Mutating a minibinder against a Bacillaceae GAF domain-containing protein

Target sequence: MGKADLLETVRCELGLILQDAKSKNECYDRVIQVLKAYIPHYKTILMYLTDETSFQYYKHEGNVEGMNLEAIPFGEGMLSNVAARGEISCEFEPSGQLIFIPFYHGHHLVGELLIKTTQYVDQEEICFIKYIQKILNQVPIV

Starting binder sequence: MKKLSKKAVERLSRAASRFDFRRPGESLSDEEIEELARDGGYDPSLSASENVRNLHEALKGVKLSREQKRYIIQLFAFLVLYLQNR

Backbone model:
Amino acid sequence: MGKADLLETVRCELGLILQDAKSKNECYDRVIQVLKAYIPHYKTILMYLTDETSFQYYKHEGNVEGMNLEAIPFGEGMLSNVAARGEISCEFEPSGQLIFIPFYHGHHLVGELLIKTTQYVDQEEICFIKYIQKILNQVPIV
Amino acid sequence: MKKLSKKAVERLSRAASRFDFRRPGESLSDEEIEELARDGGYDPSLSASENVRNLHEALKGVKLSREQKRYIIQLFAFLVLYLQNR
């Protein structure tokens, strides 16, 4: 299967999550599961959700060695820097890139999804990553 | 022990309701950022996380919903990070 066909398949699966999931957490869980199951070069899918003063680990699939799964106070680390920029960020690593996807309810930050990839993110994949953000922004919250 | 004035709480709450985390650079001017940081008790000798924790403690006695307090804290974290990194 070519890359374009793969990404289109995954877009369709992600779109179905909003129709089919029964709760906010099921939406988040299924986004993580679909991304890890369908995209071989995505080695880690890791989600943090905000509480009052920190980013709290929510859930992951794949290898999280070297990643901080404890609460990360607001003002510390890359999650805060990404939040302050208000943009999807793709950071270089020795073996690929780390993608940060902030997502929102209305205009307020709900969390960030992290994707560890072994391939350099190209323009087609940037468009796909923006679609992931769009899906997460549409997850109904309680 | 830092206390928040009633006016500071009102300005922070109003700013937090208006602030758009999807476009943070488009939401507030530098002057507004500096004023709101002062309203939240920003101390440039402290780390960003220490400043955030101090405001969180100061808000515990304030009559606002939990959700409004969360938005004020998120706004304040942005203000501090902006001022420390510009």
């Amino acid at each position: 299967m070519g890359k374009a066909d793969l990404l289109e398949t995954v877009r369709c699966e992600l779109g179905l999550i909003l129709q089919d999931a029964k709760s906010k957490n099921e939406c988040y869980d299924r986004v993580i599961q679909v991304l890890k199951a369908y995209i071989p070069h995505y080695k880690t899918i890791l989600m943090y959700l905000t509480d009052e003063t920190s980013f709290q680990y929510y859930k992951h699939e794949g290898n999280v060695e070297g990643m901080n799964l404890e609460a990360i106070p607001f003002g510390e680390g890359m999650l805060s820097n990404v939040a302050a920029r208000g943009e999807i960020s793709c950071e270089f690593e020795p073996s690929g890139q780390l993608i940060f996807i902030p997502f929102y309810h209305g205009h307020h930050l709900v969390g960030e999804l992290l994707i560890k990839t072994t391939q350099y993110v190209d323009q087609e994949e940037i468009c796909f990553i923006k679609y992931i953000q769009k899906i997460l922004n549409q997850v109904p919250i309680v | 022990m830092k206390k928040l004035s009633k006016k500071a709480v009102e300005r922070l709450s109003r700013a937090a309701s208006r602030f758009d985390f999807r476009r943070p650079g488009e939401s507030l001017s530098d002057e507004e950022i500096e004023e709101l940081a002062r309203d939240g008790g920003y101390d440039p000798s402290l780390s960003a996380s220490e400043n955030v924790r101090n405001l969180h403690e100061a808000l515990k006695g304030v009559k606002l919903s939990r959700e409004q307090k969360r938005y004020i804290i998120q706004l304040f974290a942005f203000l501090v990070l902006y001022l420390q990194n510009r």

The site on this GAF domain-containing protein includes loops bearing Asp51 to Thr53 and Phe74 to Glu76, a helix running from Ser80 to Arg85, and strands with a connecting loop from Tyr104 to Leu109. The 86-residue binder meets it with helix 3, helix 4 and the loop around its residue 21. All structures and binding changes here are computed predictions, and none is measured. Each design mutates the working design, the best binder so far, and is compared with it.

1. What does G25S/R53Q/I73V, spread over the loop and helices 3 and 4, do to the starting binder? Result: It is predicted to improve binding. Val73, smaller but still hydrophobic, keeps isoleucine's contacts with the target's Thr53 and Phe74. Gln53 grazes target Thr53, which arginine did not reliably reach, and Ser25 stays clear. Binder His56 gains target Glu52, while binder Phe21 loses some contact with target His107 and His108. These small shifts single out no cause. All three mutations enter the working design.

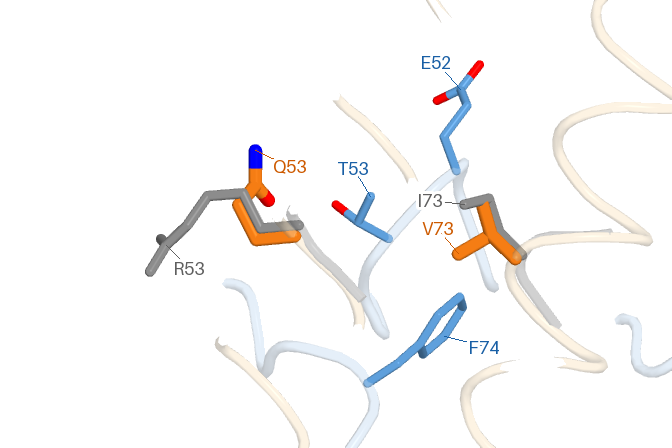
I73V and R53Q near target Glu52, Thr53 and Phe74, with old side chains gray, new ones orange and target residues blue. Only one of the repeated predictions is pictured each time, with dashes for its possible hydrogen bonds; only those that persist from model to model count as bonds in the text.

2. How does the loop respond to R22L/P24Y? Result: Predicted affinity is much lower. Leu22 keeps the target's Tyr104 but gives up His107, and Tyr24 keeps target Arg85 but gives up Gly86. The backbone hydrogen bond from binder Phe21 to target His107 also disappears. Arginine's long polar side chain and proline's rigid ring may both help seat this loop. Neither mutation is kept.

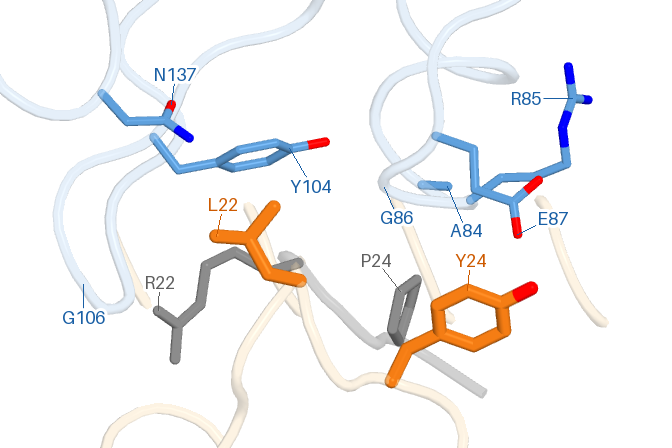
R22L and P24Y near target Arg85, Gly86 and Tyr104.

3. What follows from Y71E/F76M in helix 4? Result: The pair is predicted to be neutral. Glu71 lies against the target's His108 as tyrosine did, so a ring seems unnecessary there, and neither residue at binder position 76 holds a contact. Binder Glu67 gains target His108, perhaps offsetting the loss of binder Asp20's contact and Phe21's hydrogen bond with target His107. The working design stays.

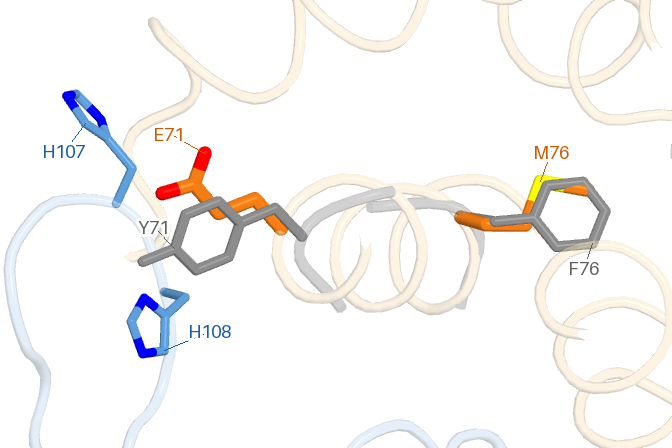
Y71E and F76M with target His107 and His108.

4. How does A16H/F21I/Q74V, in helix 1, the loop and helix 4, compare? Result: It scores far below the working design. His16 makes fuller contact with the target's His108, and Ile21 adds target Ala83 but loses the backbone hydrogen bond to His107. Val74 still meets target Phe74 but cannot make glutamine's hydrogen bond to the Leu109 backbone. Binder Pro24 also leaves target Arg85 and Gly86. Short, branched side chains may fit poorly at 21 or 74. The set is dropped.

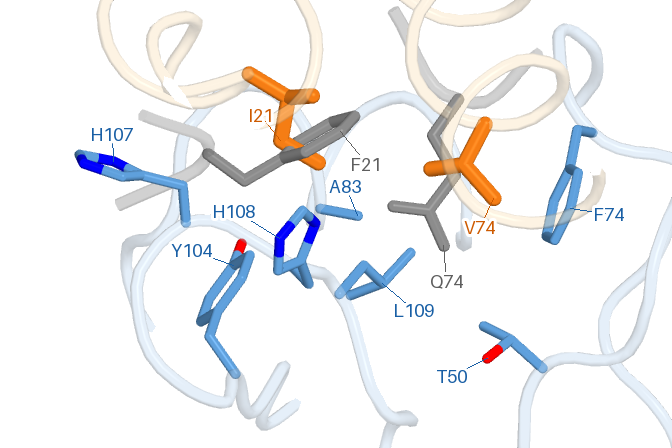
F21I and Q74V among target Phe74, Ala83, His107 and Leu109.

5. What is the effect of A77M/F78Y in helix 4? Result: Computed binding goes up. Ala77 only brushed the target's Phe74, whereas the long, nonpolar Met77 rests against both Phe74 and Ser80. Tyr78 keeps phenylalanine's contact with target Ala84, which binder Leu81 now reaches too. Filling spare room beside target Phe74 is a plausible explanation, although the mutations are not tested separately. Both join the working design.

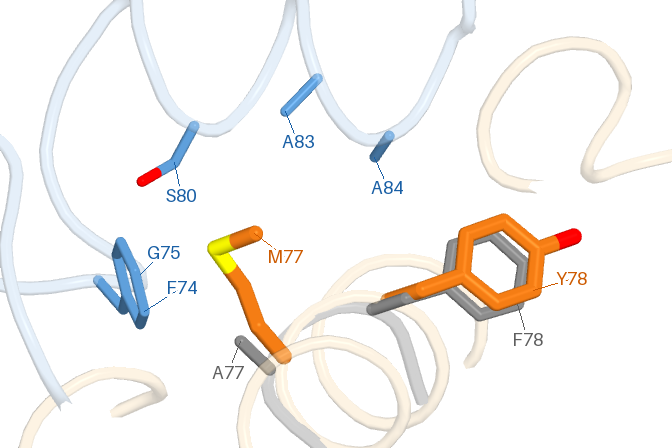
A77M and F78Y beside target Phe74, Ser80 and Ala84.

6. What happens with F19P/Q74N/Y78N, in the loop and helix 4? Result: These mutations are predicted to impair binding greatly. Asn74, a carbon shorter than glutamine, loses the hydrogen bond to the target's Leu109 backbone and only skims Phe74 and Leu109. Asn78 still meets target Ala84, without a ring. Pro19 loses faint contacts with target His107 and His108, and binder Phe21 leaves target Ala83 and Tyr104. Thinner packing probably outweighs a new salt bridge from binder Arg23 to target Glu87. Nothing is carried forward.

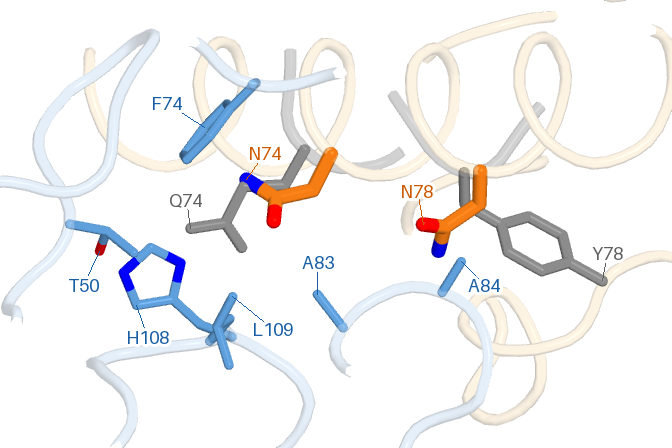
Q74N and Y78N near target Phe74, Ala84 and Leu109.

7. How does F21A/P24N in the loop fare? Result: Predicted affinity is lower. Ala21 retains the target's Tyr104 and the backbone hydrogen bond to His107, but no longer reaches Ala83 or Leu109. Asn24 trades proline's contacts with target Arg85 and Gly86 for a hydrogen bond to the Ala84 backbone. That bond apparently cannot replace the nonpolar surface lost with the rings, and the pair is set aside.

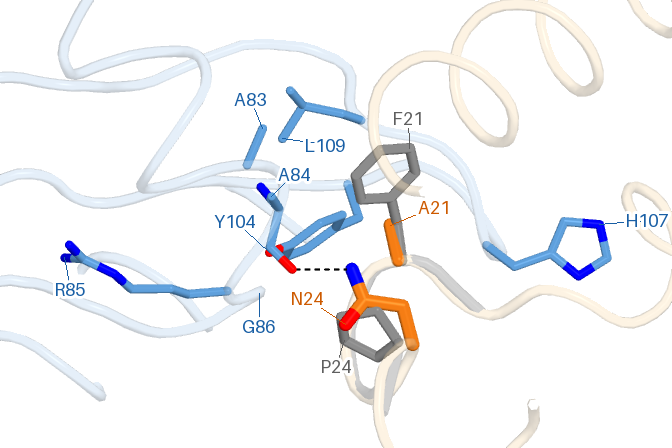
F21A and P24N with target Ala83, Ala84, Arg85, Tyr104 and Leu109.

8. What does F19Y/D20S/H56F, in the loop and helix 3, bring? Result: The combination is predicted to be deleterious. Phe56 meets the target's Glu52 and Thr53 just as histidine did, though a nonpolar ring may suit these polar neighbors less. Tyr19 and Ser20 only brush target His107, where Asp20 made firm contact. Binder Phe21 loses target Ala83, Leu109 and its hydrogen bond to His107, suggesting that the loop is unsettled. The working design is retained.

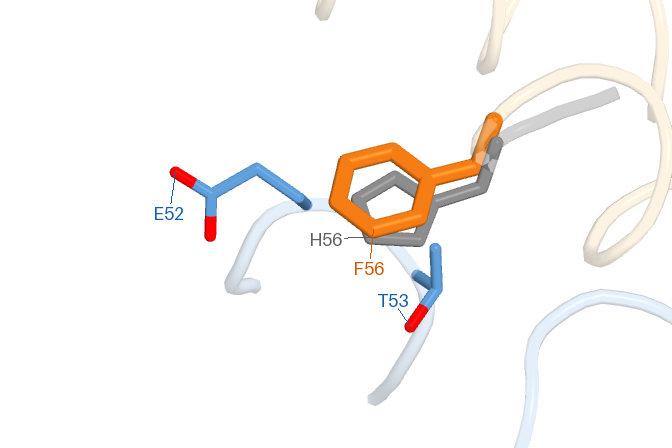
H56F beside target Glu52 and Thr53.

9. Does A16I/S49I, in helices 1 and 3, alter the prediction? Result: Computed binding is about the same. Ile16, like alanine, just skims the target's His108. Ile49 gives up serine's hydrogen bond to target Glu76 but lies along Pro73, Gly75 and Glu76, so wider packing may compensate for the polar bond. Binder Gln74 loses target Phe74. Neither mutation is adopted.

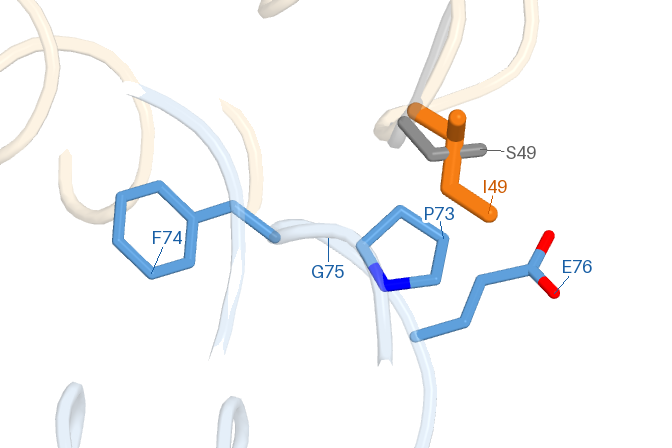
S49I near target Pro73, Gly75 and Glu76.

10. Where does Y71V/Q74F in helix 4 leave the binder? Result: Computed binding goes down sharply. Val71 keeps the target's His108. Phe74 in the binder still touches the target's Phe74 and Leu109, but loses the hydrogen bond to the Leu109 backbone. Binder Phe21 leaves target Ala83 and Leu109, and binder Arg70 leaves target Glu52. The bulky new ring may crowd the shared space around target Leu109. The pair is discarded.

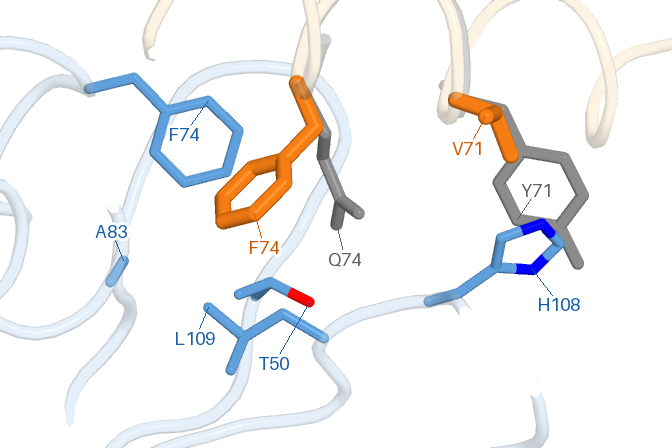
Q74F and Y71V among target Phe74, His108 and Leu109.

11. What comes of F19E/F21Y/L81M, in the loop and helix 4? Result: This design scores below the working design. Glu19 and Tyr21 both touch and hydrogen-bond to the target's His107, but Tyr21 abandons Ala83, Tyr104 and Leu109. Met81 swaps target Gly75 for Asn81. Binder Pro24 loses target Arg85 and Gly86, while binder Arg23 bonds to target Arg85 and Glu87. The loop seems to shift, gaining polar bonds at the cost of nonpolar packing. No mutation is kept.

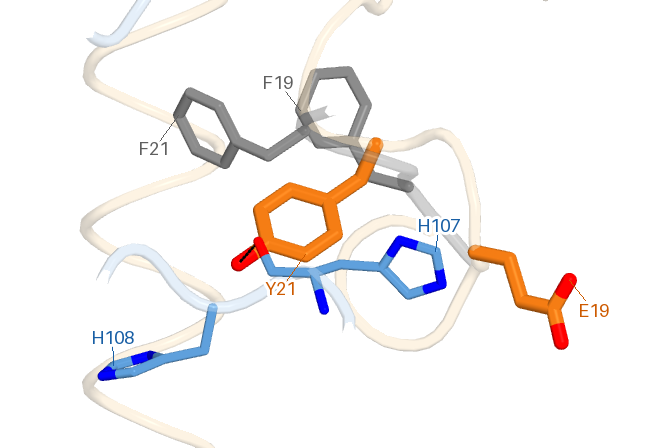
F21Y and F19E near target His107 and His108, with the old binder laid onto the new pose.

12. How does R66I/Y71F/L81M, all in helix 4, compare? Result: Predicted affinity is essentially unchanged. Ile66 loses arginine's salt bridge with the target's Glu52, and Phe71 still meets target His108. Met81 keeps leucine's contacts with target Gly75, Ser80 and Ala84 and adds Asn81. Binder Gln53 gains a hydrogen bond to target Thr53. The salt bridge is either minor or offset by these gains. The working design stands.

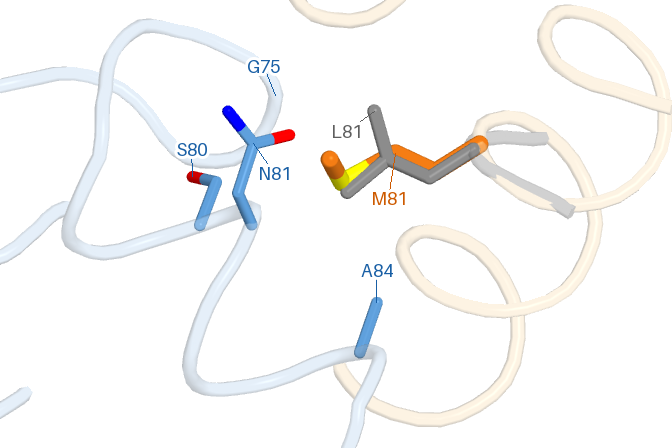
L81M beside target Gly75, Ser80, Asn81 and Ala84.

13. What does Y71E/L81V in helix 4 do? Result: It scores level with the working design. Glu71 now loses the target's His108, though binder Glu67 hydrogen-bonds to it. The shorter Val81 keeps only target Ala84, while binder Asn85 bonds to target Asn81 and binder Met77 reaches target Phe55. Neighbors appear able to cover for both mutations, but neither is carried forward.

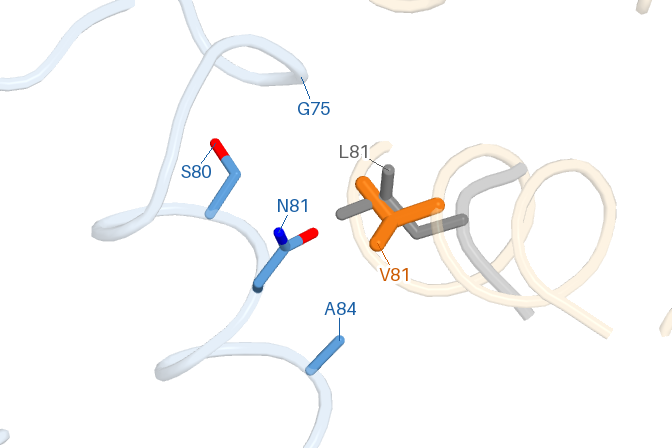
L81V with target Gly75, Ser80, Asn81 and Ala84.

14. What is the effect of R22I/L81S, in the loop and helix 4? Result: The pair is predicted to be strongly deleterious. Ile22 keeps the target's Tyr104 but loses arginine's hydrogen bond to His107. Ser81, small and polar, leaves target Gly75 and Ser80 and only grazes Ala84. Binder Phe21 loses its hydrogen bond to target His107, and binder Pro24 leaves target Arg85 and Gly86. The resemblance to design 2 points toward Arg22, although Ser81 may contribute. Both mutations are dropped.

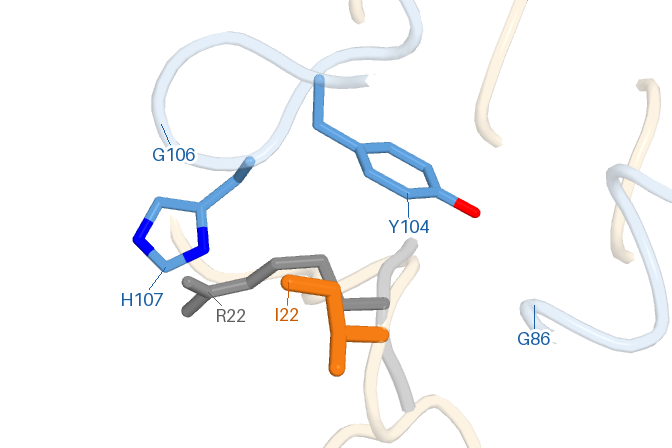
R22I near target Tyr104, Gly106 and His107.

15. How does A48S/Q53N/M77L, in helices 3 and 4, fare? Result: Computed binding hardly moves. Ser48 sits against the target's Gly75 as alanine did, and Asn53 loses a marginal contact with target Thr53. Leu77 keeps target Phe74 but not Ser80, while binder Gln74 loses target Phe74. A sizeable nonpolar side chain against that ring may be all that position 77 needs. The working design is unchanged.

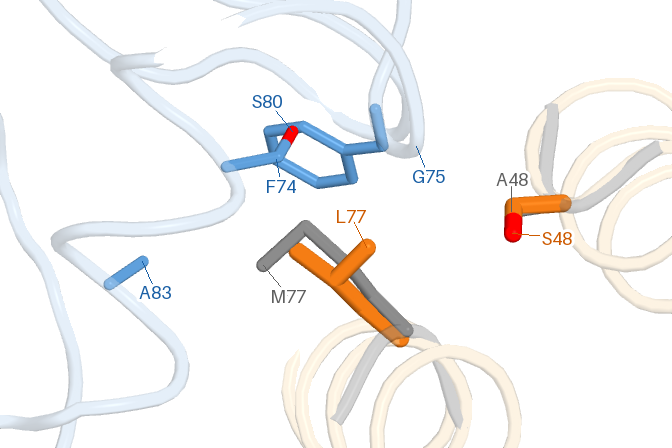
M77L and A48S beside target Phe74, Gly75 and Ser80.

16. What follows from V73I/Q74L in helix 4? Result: The mutations are predicted to be neutral. Ile73 adds the target's Thr53 to its Phe74 contact. Leu74 keeps target Phe74 but loses Leu109, hydrogen bond included. Binder Arg70 loses its bonds to target Thr50, while binder Ser17 and Arg22 gain contacts around target His107. The bond to Leu109 is therefore not indispensable, and size and shape may better explain the losses in designs with valine, asparagine or phenylalanine at 74. The pair is not adopted.

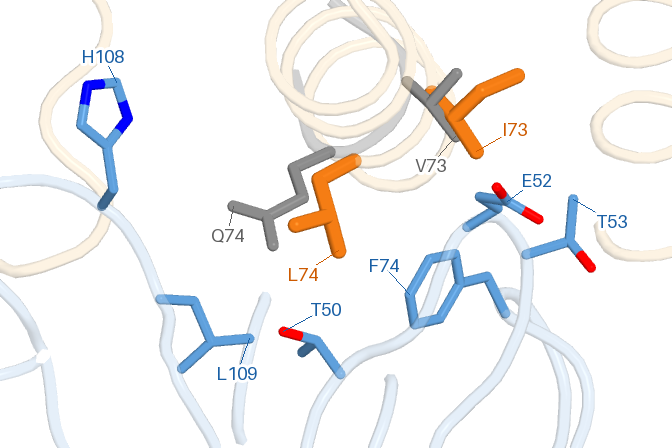
Q74L and V73I near target Thr53, Phe74 and Leu109.

17. What happens with D20N/R70I, in the loop and helix 4? Result: Predicted affinity stays about level. Asn20 rests on the target's His107 as aspartate did, so the charge seems dispensable. Ile70 keeps target Glu52 but loses Asp51 and arginine's hydrogen bonds to the Thr50 side chain and backbone. The contacts do not explain why this costs so little. The working design remains.

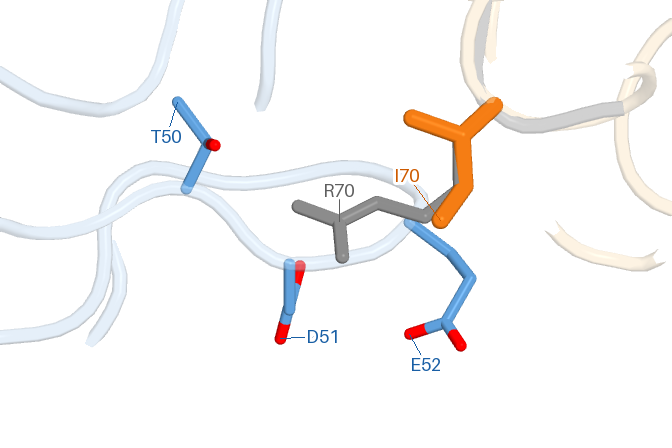
R70I beside target Thr50, Asp51 and Glu52.

The best binder overall is design 5, which carries G25S/R53Q/I73V/A77M/F78Y. It scores far above the starting binder, and its interface is predicted with confidence.

Final binder sequence: MKKLSKKAVERLSRAASRFDFRRPSESLSDEEIEELARDGGYDPSLSASENVQNLHEALKGVKLSREQKRYIVQLFMYLVLYLQNR

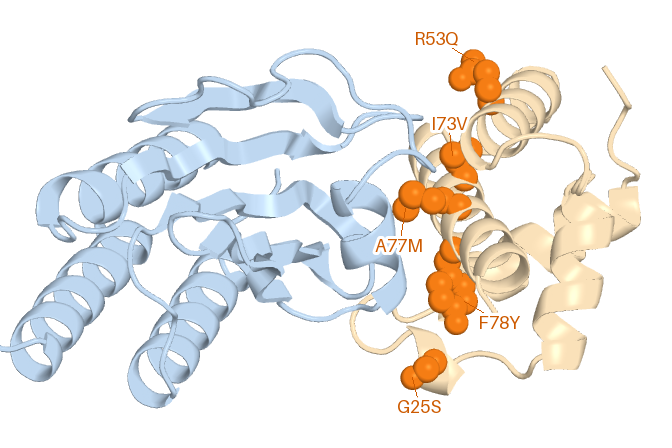
The whole final complex, with the target pale blue, the binder pale orange and side chains that differ from the start as orange spheres.

What does this target want? Because mutations come in groups, each preference is an inference. In the binder's loop, the predictions favor Phe21 against target Ala83, Tyr104 and Leu109, Arg22 reaching target His107, and Pro24 against target Arg85 and Gly86. Every design that replaces any of these is predicted to bind more weakly.

In helix 4, they favor nonpolar cover for target Phe74, from valine or isoleucine at 73 and methionine or leucine at 77. Position 74 suits glutamine or the similarly sized leucine. Around target Ala84, they favor an aromatic ring at 78 and leucine, methionine or valine at 81. Binder positions 48, 49, 66, 70 and 71 look more forgiving, even where a hydrogen bond or salt bridge is lost.

The predictions argue against branched nonpolar residues at 22, shorter or aromatic side chains at 74, small polar residues at 78 and 81, and trading the loop's packing for new polar bonds.